# A nanobody against a bacterial Ada metal-binding domain

Picture an arginine on a short helix, its long stem available for packing and its charged tip for pairing. Around it lie exposed leucines, a glutamine and the loops at either end of the helix. This is our site on the target, a bacterial Ada DNA repair metal-binding domain-containing protein.

Here is the target: MIRHTALDRSLLHRLLRQKKLTLGGNRNLRIYGRLDCRAGKRMNVENRVFFADEAEALANGYRPCAVCMPAAYRRWLRHQ

And here is the starting nanobody: QVQLQESGGGLVQPGGSLRLSCAASGSIFRIQMMGWYRQAPGKQREPVAISIETRPPFYAEPVKGRFTISRDNAQNKVYLQMNSLKPEDTAVYYCWLLDAGLEKNSWGQGTQVTVSS

Here is the predicted structure of the unmutated complex.
Amino acid sequence: MIRHTALDRSLLHRLLRQKKLTLGGNRNLRIYGRLDCRAGKRMNVENRVFFADEAEALANGYRPCAVCMPAAYRRWLRHQ
Amino acid sequence: QVQLQESGGGLVQPGGSLRLSCAASGSIFRIQMMGWYRQAPGKQREPVAISIETRPPFYAEPVKGRFTISRDNAQNKVYLQMNSLKPEDTAVYYCWLLDAGLEKNSWGQGTQVTVSS
């Protein structure tokens, strides 16, 4: 899990382009989602984190976004 | 709180090789990323090669196939093997790391690499 504020813009853009980071999250809400999620657009940068994949997000105690990842969210609910 | 010490820079002819080393010390919890940026004269500092915890390394496009990053987790060291060096590789190379415990990054002082005839 990497905070947005820990990466300069150049490195972040290159990591995203090379698929080293594929998911975003809100560290305050403990929710992860797709990088293009509309709910993420209103997030304060201080709350934004990035994950390599879903396994990393789940291991850090984040749940799927119910809006942009509804199937993943329903699976997560069944295991609570 | 983290100190980075670089070594291995120098002057080399085109087509030559250099190996850069960087050692991290101080209050280290878990290094998430560690690697190298460079800054050529009159240019912005740019990422070159980054070792990523549990992932394949990042390489900038101009260095793919020529540069290899490796990491010694036990000693908190990273190495950059630079082969087939070109004049365009001339820059100050900075060690960089991101520690999970601090959620911030640290920079070395830089080491000069000059590729010239």
């Amino acid at each position: 899990m990497i905070r947005h504020t820990a990466l300069d813009r150049s490195l972040l853009h290159r990591l995203l382009r090379q698929k080293k980071l594929t998911l975003g999250g809100n560290r305050n809400l403990r929710i992860y989602g797709r990088l293009d999620c509309r709910a993420g657009k209103r997030m304060n940068v201080e709350n934004r984190v990035f994950f390599a994949d879903e396994a990393e997000a789940l291991a850090n105690g984040y749940r799927p976004c119910a809006v942009c990842m509804p199937a993943a969210y329903r699976r997560w609910l069944r295991h609570q | 709180q983290v100190q980075l010490q670089e070594s291995g820079g120098g002057l080399v002819q085109p087509g030559g090789s250099l190996r850069l080393s960087c050692a991290a010390s101080g209050s280290i919890f878990r290094i998430q990323m560690m690697g190298w940026y460079r800054q050529a004269p009159g240019k912005q500092r740019e990422p070159v090669a980054i070792s990523i915890e549990t992932r394949p390394p990042f390489y900038a496009e101009p260095v793919k196939g020529r540069f290899t990053i490796s990491r010694d987790n036990a000693q908190n060291k990273v190495y950059l093997q630079m082969n087939s060096l070109k004049p365009e590789d001339t820059a100050v190379y900075y060690c960089w790391l991101l520690d999970a415990g601090l959620e911030k990054n640290s920079w070395g002082q830089g080491t000069q690499v000059t590729v010239s005839s």

The structures and binding effects are all computed, so they may be mistaken. Numbering runs sequentially along each chain, with no antibody scheme.

That arginine is the target's Arg14. The binder's CDR2 lies beside it and along Leu15, Gln18 and Lys20, while CDR1 and CDR3 meet the beginning of the target's chain. We compare each design with the reference, the best design so far, beginning with the starting nanobody.

## Around the rim of the site

I52P, Y59F and E103A together are predicted to weaken binding greatly. In the reference, the binder's Ile52 rests against the target's Lys20, its Tyr59 backbone hydrogen-bonds to Gln18, and its Glu103 forms a salt bridge with Arg3. Alanine cannot make that bridge, and proline may distort CDR2, but the variant has no reliable placement to check this against.

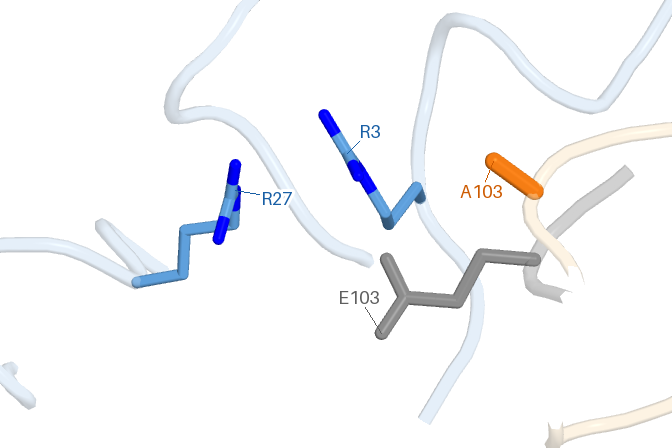
E103A near the target's Arg3 and Arg27, with the old side chain gray, the new one orange and target residues blue. These views use one predicted model apiece and draw its polar contacts as dashes; the text counts only contacts that most of the models share.

With P56A, P57D and L98V, the binder is expected to bind less readily. Position 56 still only grazes the target's Lys20, and Asp57 loses the backbone hydrogen bond proline made to it. In CDR3, the shorter Val98 keeps the target's Ala6 but lets go of Ile2. We cannot separate these effects.

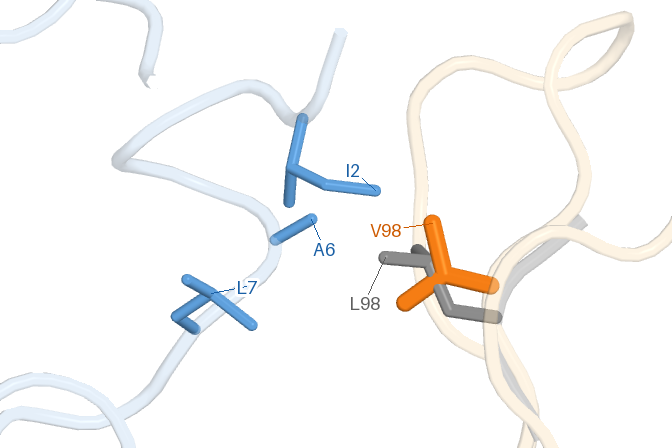
L98V beside the target's Ile2, Ala6 and Leu7.

Q32F, W96Y and N105M appear highly detrimental to predicted binding. The binder's Gln32 and Asn105 hydrogen-bond to the target's backbone at Met1 and Ala6, which their nonpolar replacements cannot do. Tyrosine also offers less surface than Trp96, which covers the target's Leu7 and Leu11. These are only suspects, since the modelled complex is uncertain.

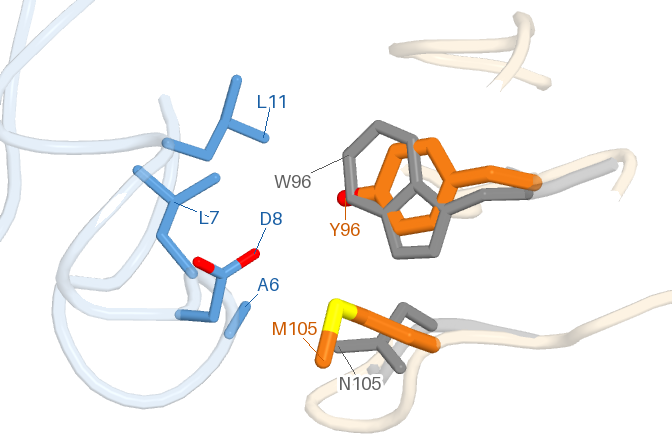
W96Y and N105M near the target's Ala6, Leu7, Asp8 and Leu11.

Q32M, M33W and R55Y are predicted to weaken binding sharply, again leaving no trustworthy arrangement. The binder gives up the amide that bonds to the target's Met1 and the charge that pairs with its Asp53. Tryptophan may also be too bulky where the flexible Met33 fits against the target's Ile2 and Leu15.

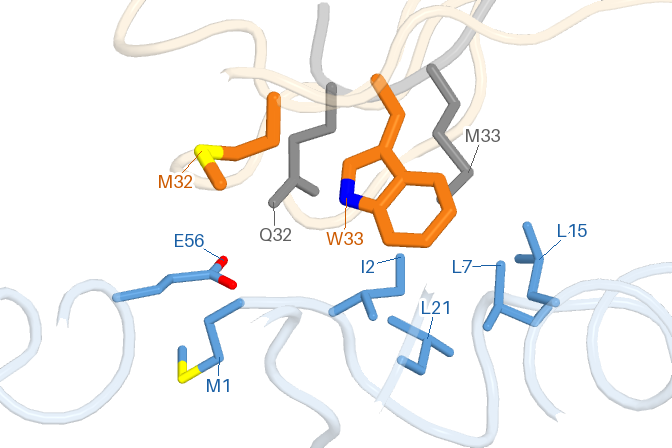
M33W and Q32M near the target's Met1, Ile2, Leu7 and Leu15.

Give the binder I52V, Y59G and N105V, and it is expected to bind far less readily. Valine shortens the reach toward the target's Lys20 at position 52 and removes the side-chain bond to Ala6 at 105. Glycine at 59 could keep a backbone bond but may loosen the chain. Without a dependable structure, the cause stays open.

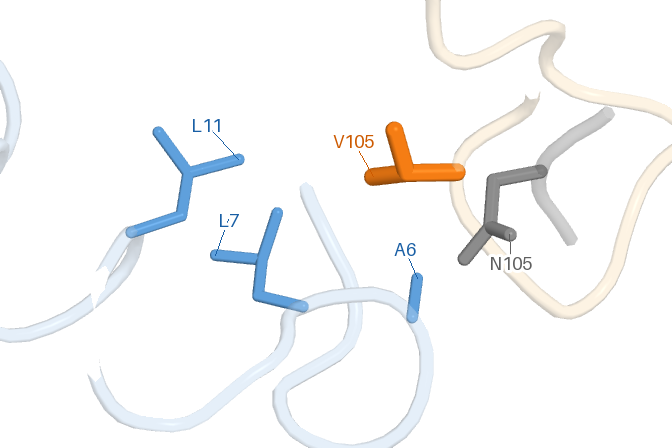
N105V near the target's Ala6, Leu7 and Leu11.

## CDR2 along the helix and the Lys20 loop

Q32N, F58Y and E103G appear detrimental to modelled binding. The binder's Tyr58 keeps phenylalanine's packing against the target's Arg14, Leu15 and Gln18, and adds a hydrogen bond to Arg14. But the shorter Asn32 loses the bond to Met1, and Gly103 abandons Arg3. The bridge to the target's Asp53 also goes, so the losses plausibly outweigh the gain.

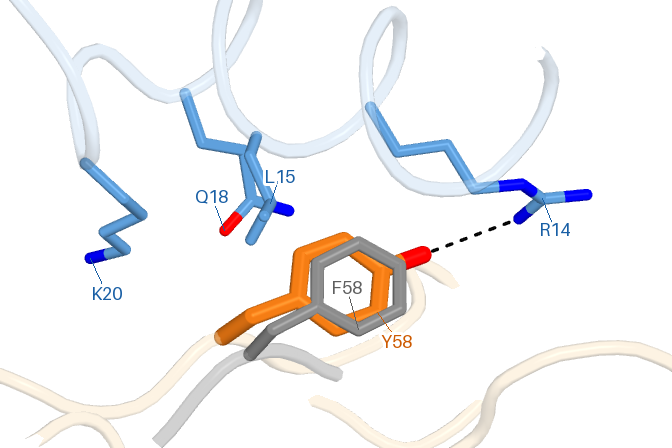
F58Y beside the target's Arg14, Leu15 and Gln18.

R55L, P57L and F58M are predicted to weaken binding severely. The binder's Leu57 gains packing against the target's Leu15 and Lys20, yet Leu55 loses hold of the target and Met58 no longer reaches Gln18. The binder's Met33, Ile52 and Trp96 also shed contacts, suggesting a poorer fit overall.

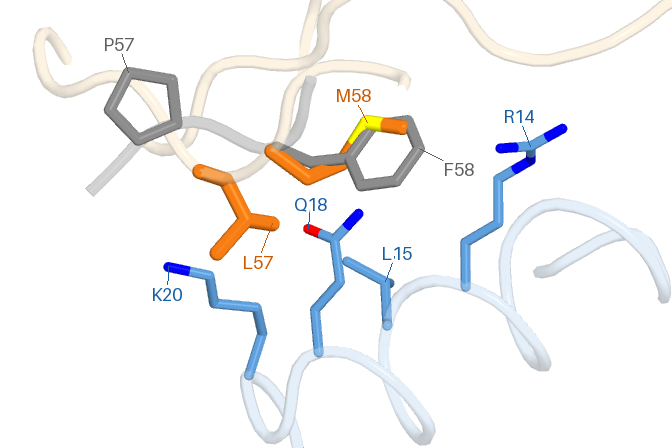
F58M and P57L beside the target's Arg14, Leu15, Gln18 and Lys20.

Carrying R55Q, P56I and Y59R, the binder is expected to bind about as before, and we keep the reference. Gln55 trades the bridge to the target's Asp53 for contact with Lys20, including a hydrogen bond. The binder's backbone bond to Lys20 moves from position 57 to 56. Arg59 keeps the bond to the target's Gln18, which makes sense because it uses the binder's main chain.

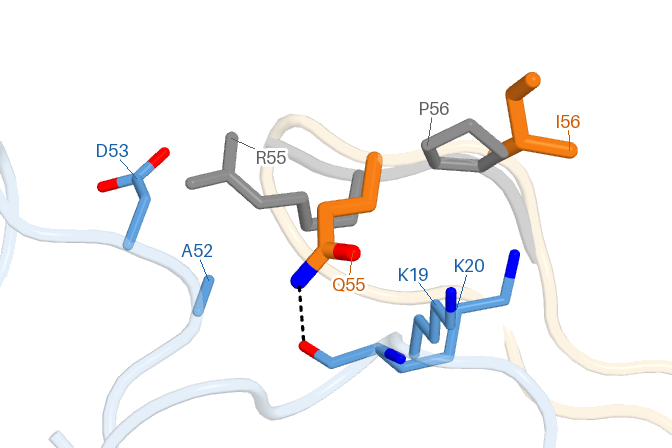
R55Q and P56I near the target's Lys20, Ala52 and Asp53.

T54Y, F58S and E103D appear beneficial to predicted binding, and this becomes the reference. The binder's Ser58 exchanges the ring's packing for a hydrogen bond to the target's Gln18, Asp103 keeps the Arg3 salt bridge, and position 54 makes no lasting contact before or after. The binder's Pro47 and Pro56 gain backbone bonds to the target's Arg14 and Lys20. Perhaps the binder settles differently, but no single change can take the credit.

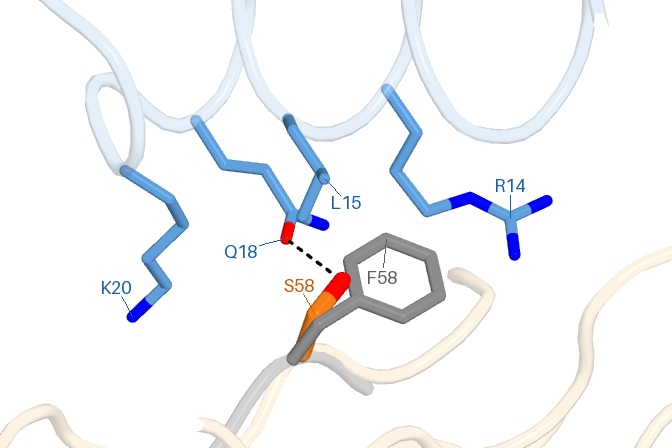
F58S beside the target's Arg14, Leu15 and Gln18.

R55Y, P56D and L98V are predicted to weaken binding greatly. The binder's Tyr55 touches the target's Ala52 but cannot form a salt bridge with Asp53. Its Asp56 keeps the backbone bond to Lys20, while Val98 again falls short of Ile2. Removing a positive charge and adding a negative one may be unwelcome near the target's Asp53 and Glu56.

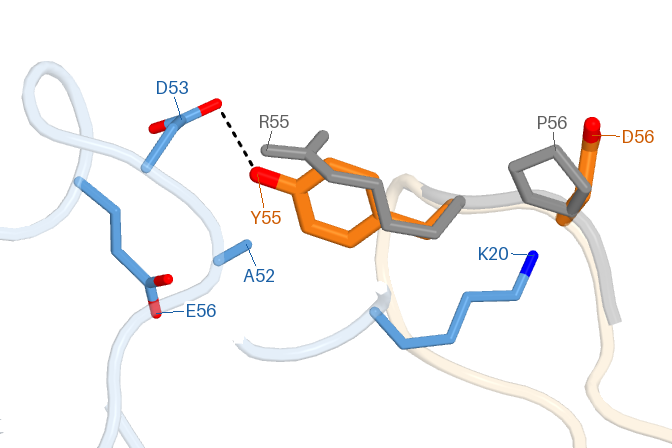
R55Y and P56D near the target's Lys20, Ala52, Asp53 and Glu56.

With I52F alone, the binder is expected to bind less readily. The ring keeps isoleucine's contact with the target's Lys20 and reaches Leu15 too. However, the binder's Met33 loses Leu15 and its Trp96 loses the target's Leu7. I infer that the larger side chain unsettles its neighbours: touching more of the target need not mean fitting better.

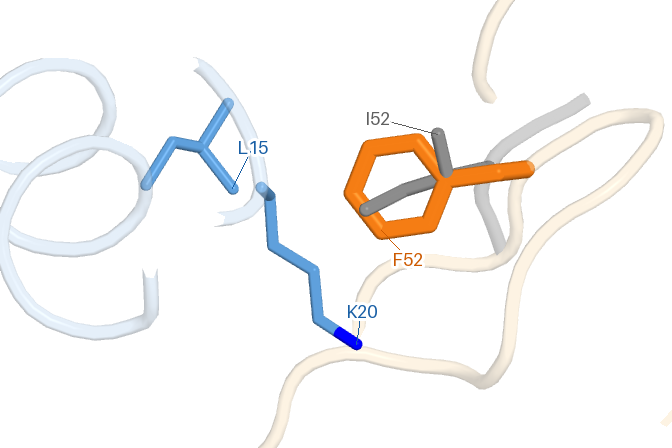
I52F beside the target's Leu15 and Lys20.

R55A, P56T and P57Y appear strongly detrimental to computed binding. Alanine removes the bridge to the target's Asp53, and replacing both prolines may relax the stretch of CDR2 that bonds to Lys20. The predicted placement is too doubtful to tell us more.

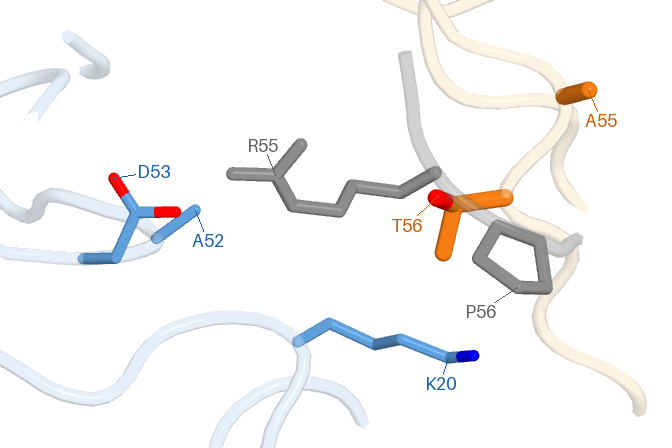
P56T and R55A, laid onto the reference's pose, near the target's Lys20, Ala52 and Asp53.

## The hydrophobic patch from Ile2 to Leu15

L98Y by itself is predicted to improve binding, and we carry it forward. Like valine earlier, tyrosine at this CDR3 position keeps the target's Ala6 and loses Ile2, so that lost contact cannot explain their different outcomes. The binder's Met33 shifts from the target's Leu15 to Leu7, its Arg55 switches from Asp53 to Glu56, and its Ile52 leaves Lys20. The ring may favor a different seating, though the contacts give no clear reason for the gain.

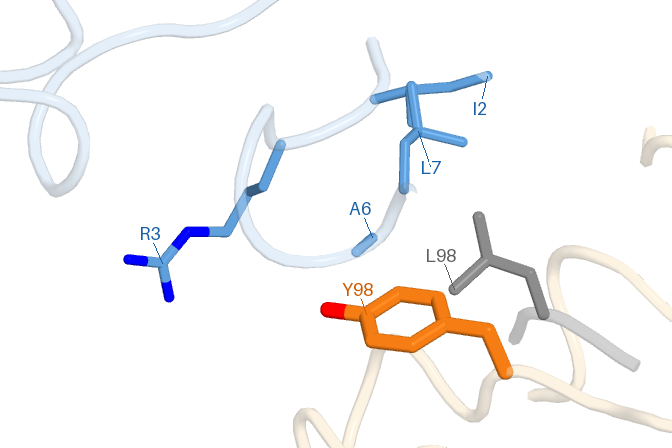
L98Y near the target's Ile2, Arg3, Ala6 and Leu7.

Add P57W, S58F and L102A, and the binder is expected to bind more readily, giving us a new reference. Where proline only brushed the target's Lys20, Trp57 spans Ile2, Leu15 and Lys20 and bonds to Lys20 through its backbone. The restored Phe58 gives up serine's hydrogen bond to cover the target's Leu11, Arg14, Leu15 and Gln18. Position 102 stays out of steady contact.

The binder's framework joins in, Glu46 pairing with the target's Arg14 and Glu61 bonding to Gln18, although Arg55 loses its bridge. Adjacent rings burying a greasy patch are a plausible explanation, but neither is tested alone.

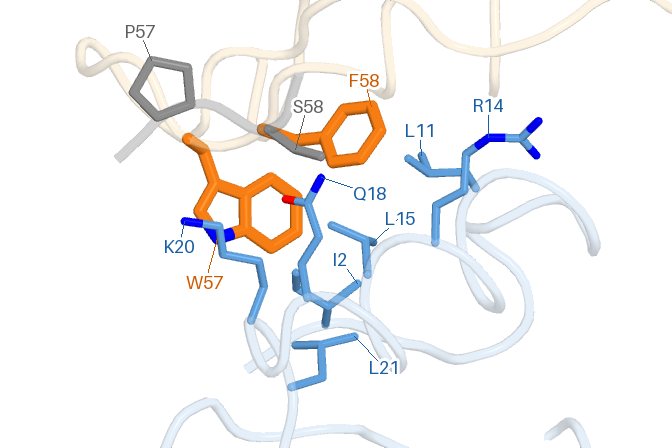
S58F and P57W beside the target's Ile2, Leu11, Arg14, Leu15, Gln18 and Lys20.

M33L, W57A and F58L appear highly detrimental to predicted binding. The binder's Leu33 loses the target's Leu7, Ala57 hardly reaches Lys20, and Leu58 loses Leu11. The hydrogen bond to the target's Met1 and Glu61's bond to Gln18 go as well. All the replacements are nonpolar, which suggests that this patch needs size and shape as well as greasiness.

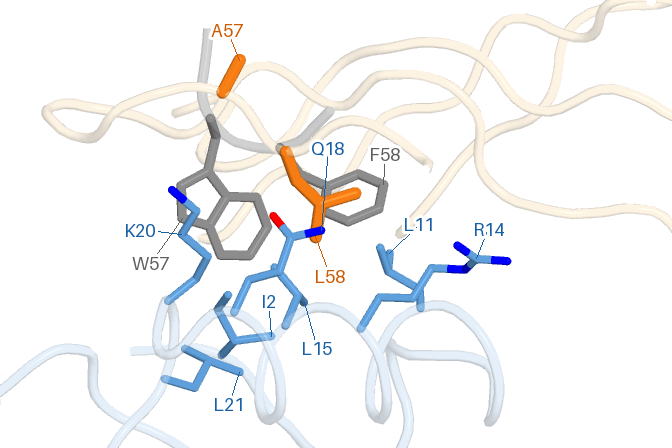
F58L and W57A near the target's Ile2, Leu11, Leu15 and Lys20.

Q32V, on its own, is predicted to weaken binding. In CDR1, glutamine's amide hydrogen-bonds to the backbone of the target's Met1, whereas the short, nonpolar valine makes no lasting contact. Nothing else shifts notably, so that bond probably matters. Asparagine's earlier failure to make it suggests that length matters too.

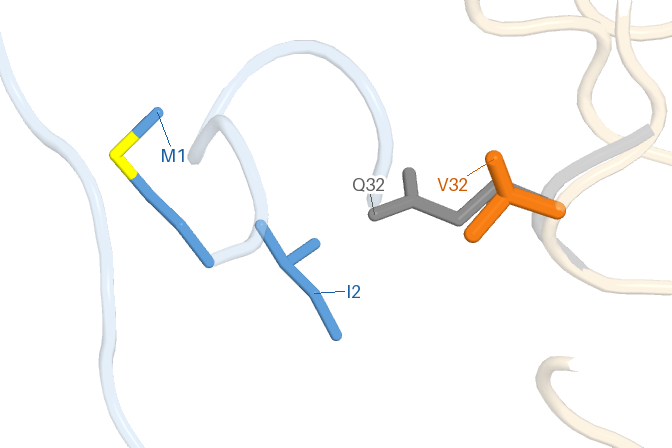
Q32V near the target's Met1 and Ile2.

With M33F, W57Q and D103Y, the binder is expected to bind far less readily. Phe33 keeps the target's Ile2 but loses Leu7, and Gln57 leaves Ile2 and Leu15 while merely skimming Lys20. Tyr103 leans against the target's Arg3 without the charge for a salt bridge. Both packing and charge pairing suffer, in shares we cannot judge.

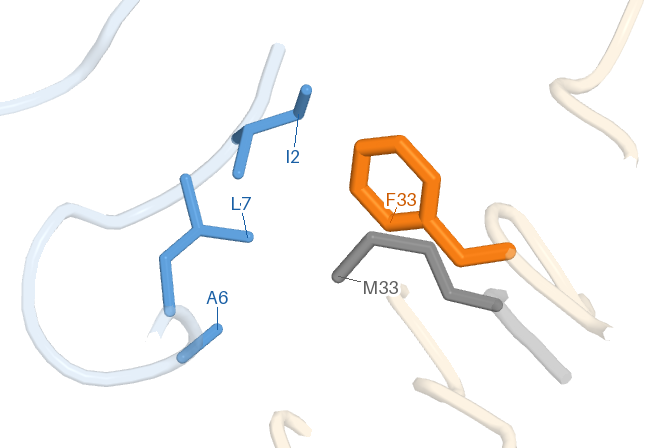
M33F beside the target's Ile2, Ala6 and Leu7.

M33E, F58Y and Y59W appear severely detrimental to modelled binding, and no convincing complex emerges. Glutamate puts a charge where methionine meets the target's Ile2 and Leu7, which is likely costly. The larger rings at binder positions 58 and 59, beside the target's Gln18, may contribute too.

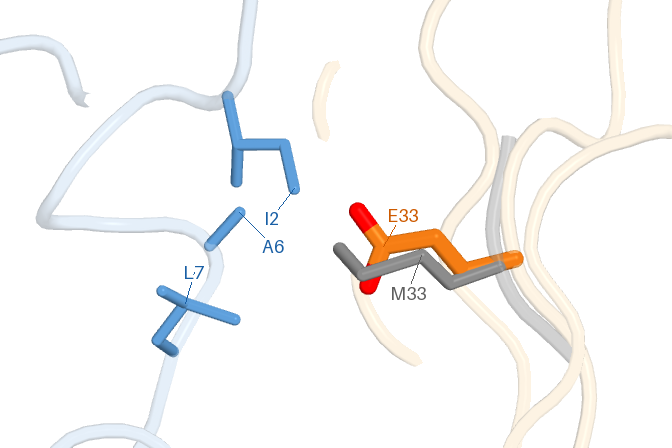
M33E, laid onto the reference's pose, near the target's Ile2, Ala6 and Leu7.

M33V, I52F and W57Q are predicted to weaken binding greatly. The binder's Val33 loses the target's Leu7 and scarcely reaches Ile2. Gln57 keeps the backbone bond to Lys20 but none of tryptophan's packing. Phe52 adds contact with the target's Leu15, apparently without making up the difference.

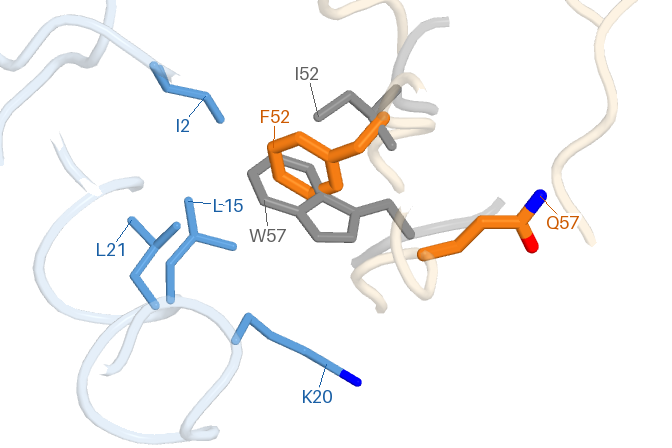
W57Q and I52F near the target's Ile2, Leu15 and Lys20.

## The interface as a whole

The best design carries T54Y, P57W, L98Y, L102A and E103D, with Phe58 back as it began. It is predicted to bind far better than the starting nanobody, and its modelled interface is confident.

Here is its sequence: QVQLQESGGGLVQPGGSLRLSCAASGSIFRIQMMGWYRQAPGKQREPVAISIEYRPWFYAEPVKGRFTISRDNAQNKVYLQMNSLKPEDTAVYYCWLYDAGADKNSWGQGTQVTVSS

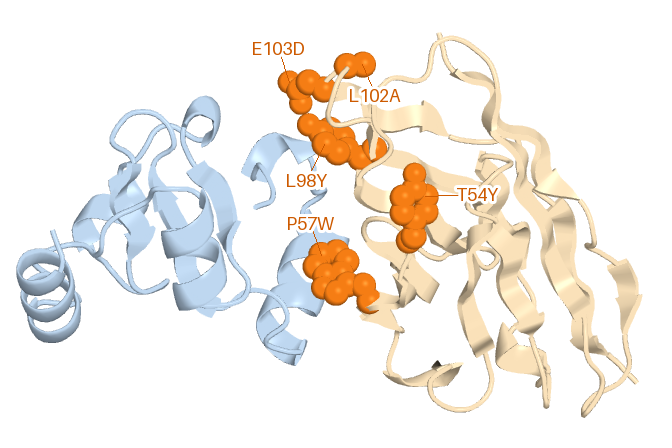
The whole final complex, with the target pale blue, the binder pale orange and side chains that differ from the start as orange spheres.

So what does this target want? The predictions favor broad hydrophobic cover over its Ile2, Leu7, Leu11 and Leu15. The binder supplies this with Trp57 and Phe58, the flexible Met33, Ile52, and Pro47 and Trp96 against Leu11. Tyrosine beats leucine at binder position 98, beside the target's Ala6.

Around that patch, they favor polar partners: the binder's Gln32 for the target's Met1 backbone and an acid at 103 for Arg3. The binder's Tyr37, Glu46 and Glu61 meet the target's Asp8, Arg14 and Gln18, though none is varied here. Binder positions 57 and 59 add main-chain bonds to Lys20 and Gln18.

The predictions argue most directly against phenylalanine at binder position 52 and valine at 32. More tentatively, since these changes come in groups, they argue against replacing Met33, shrinking Trp57 or removing the charge at 103.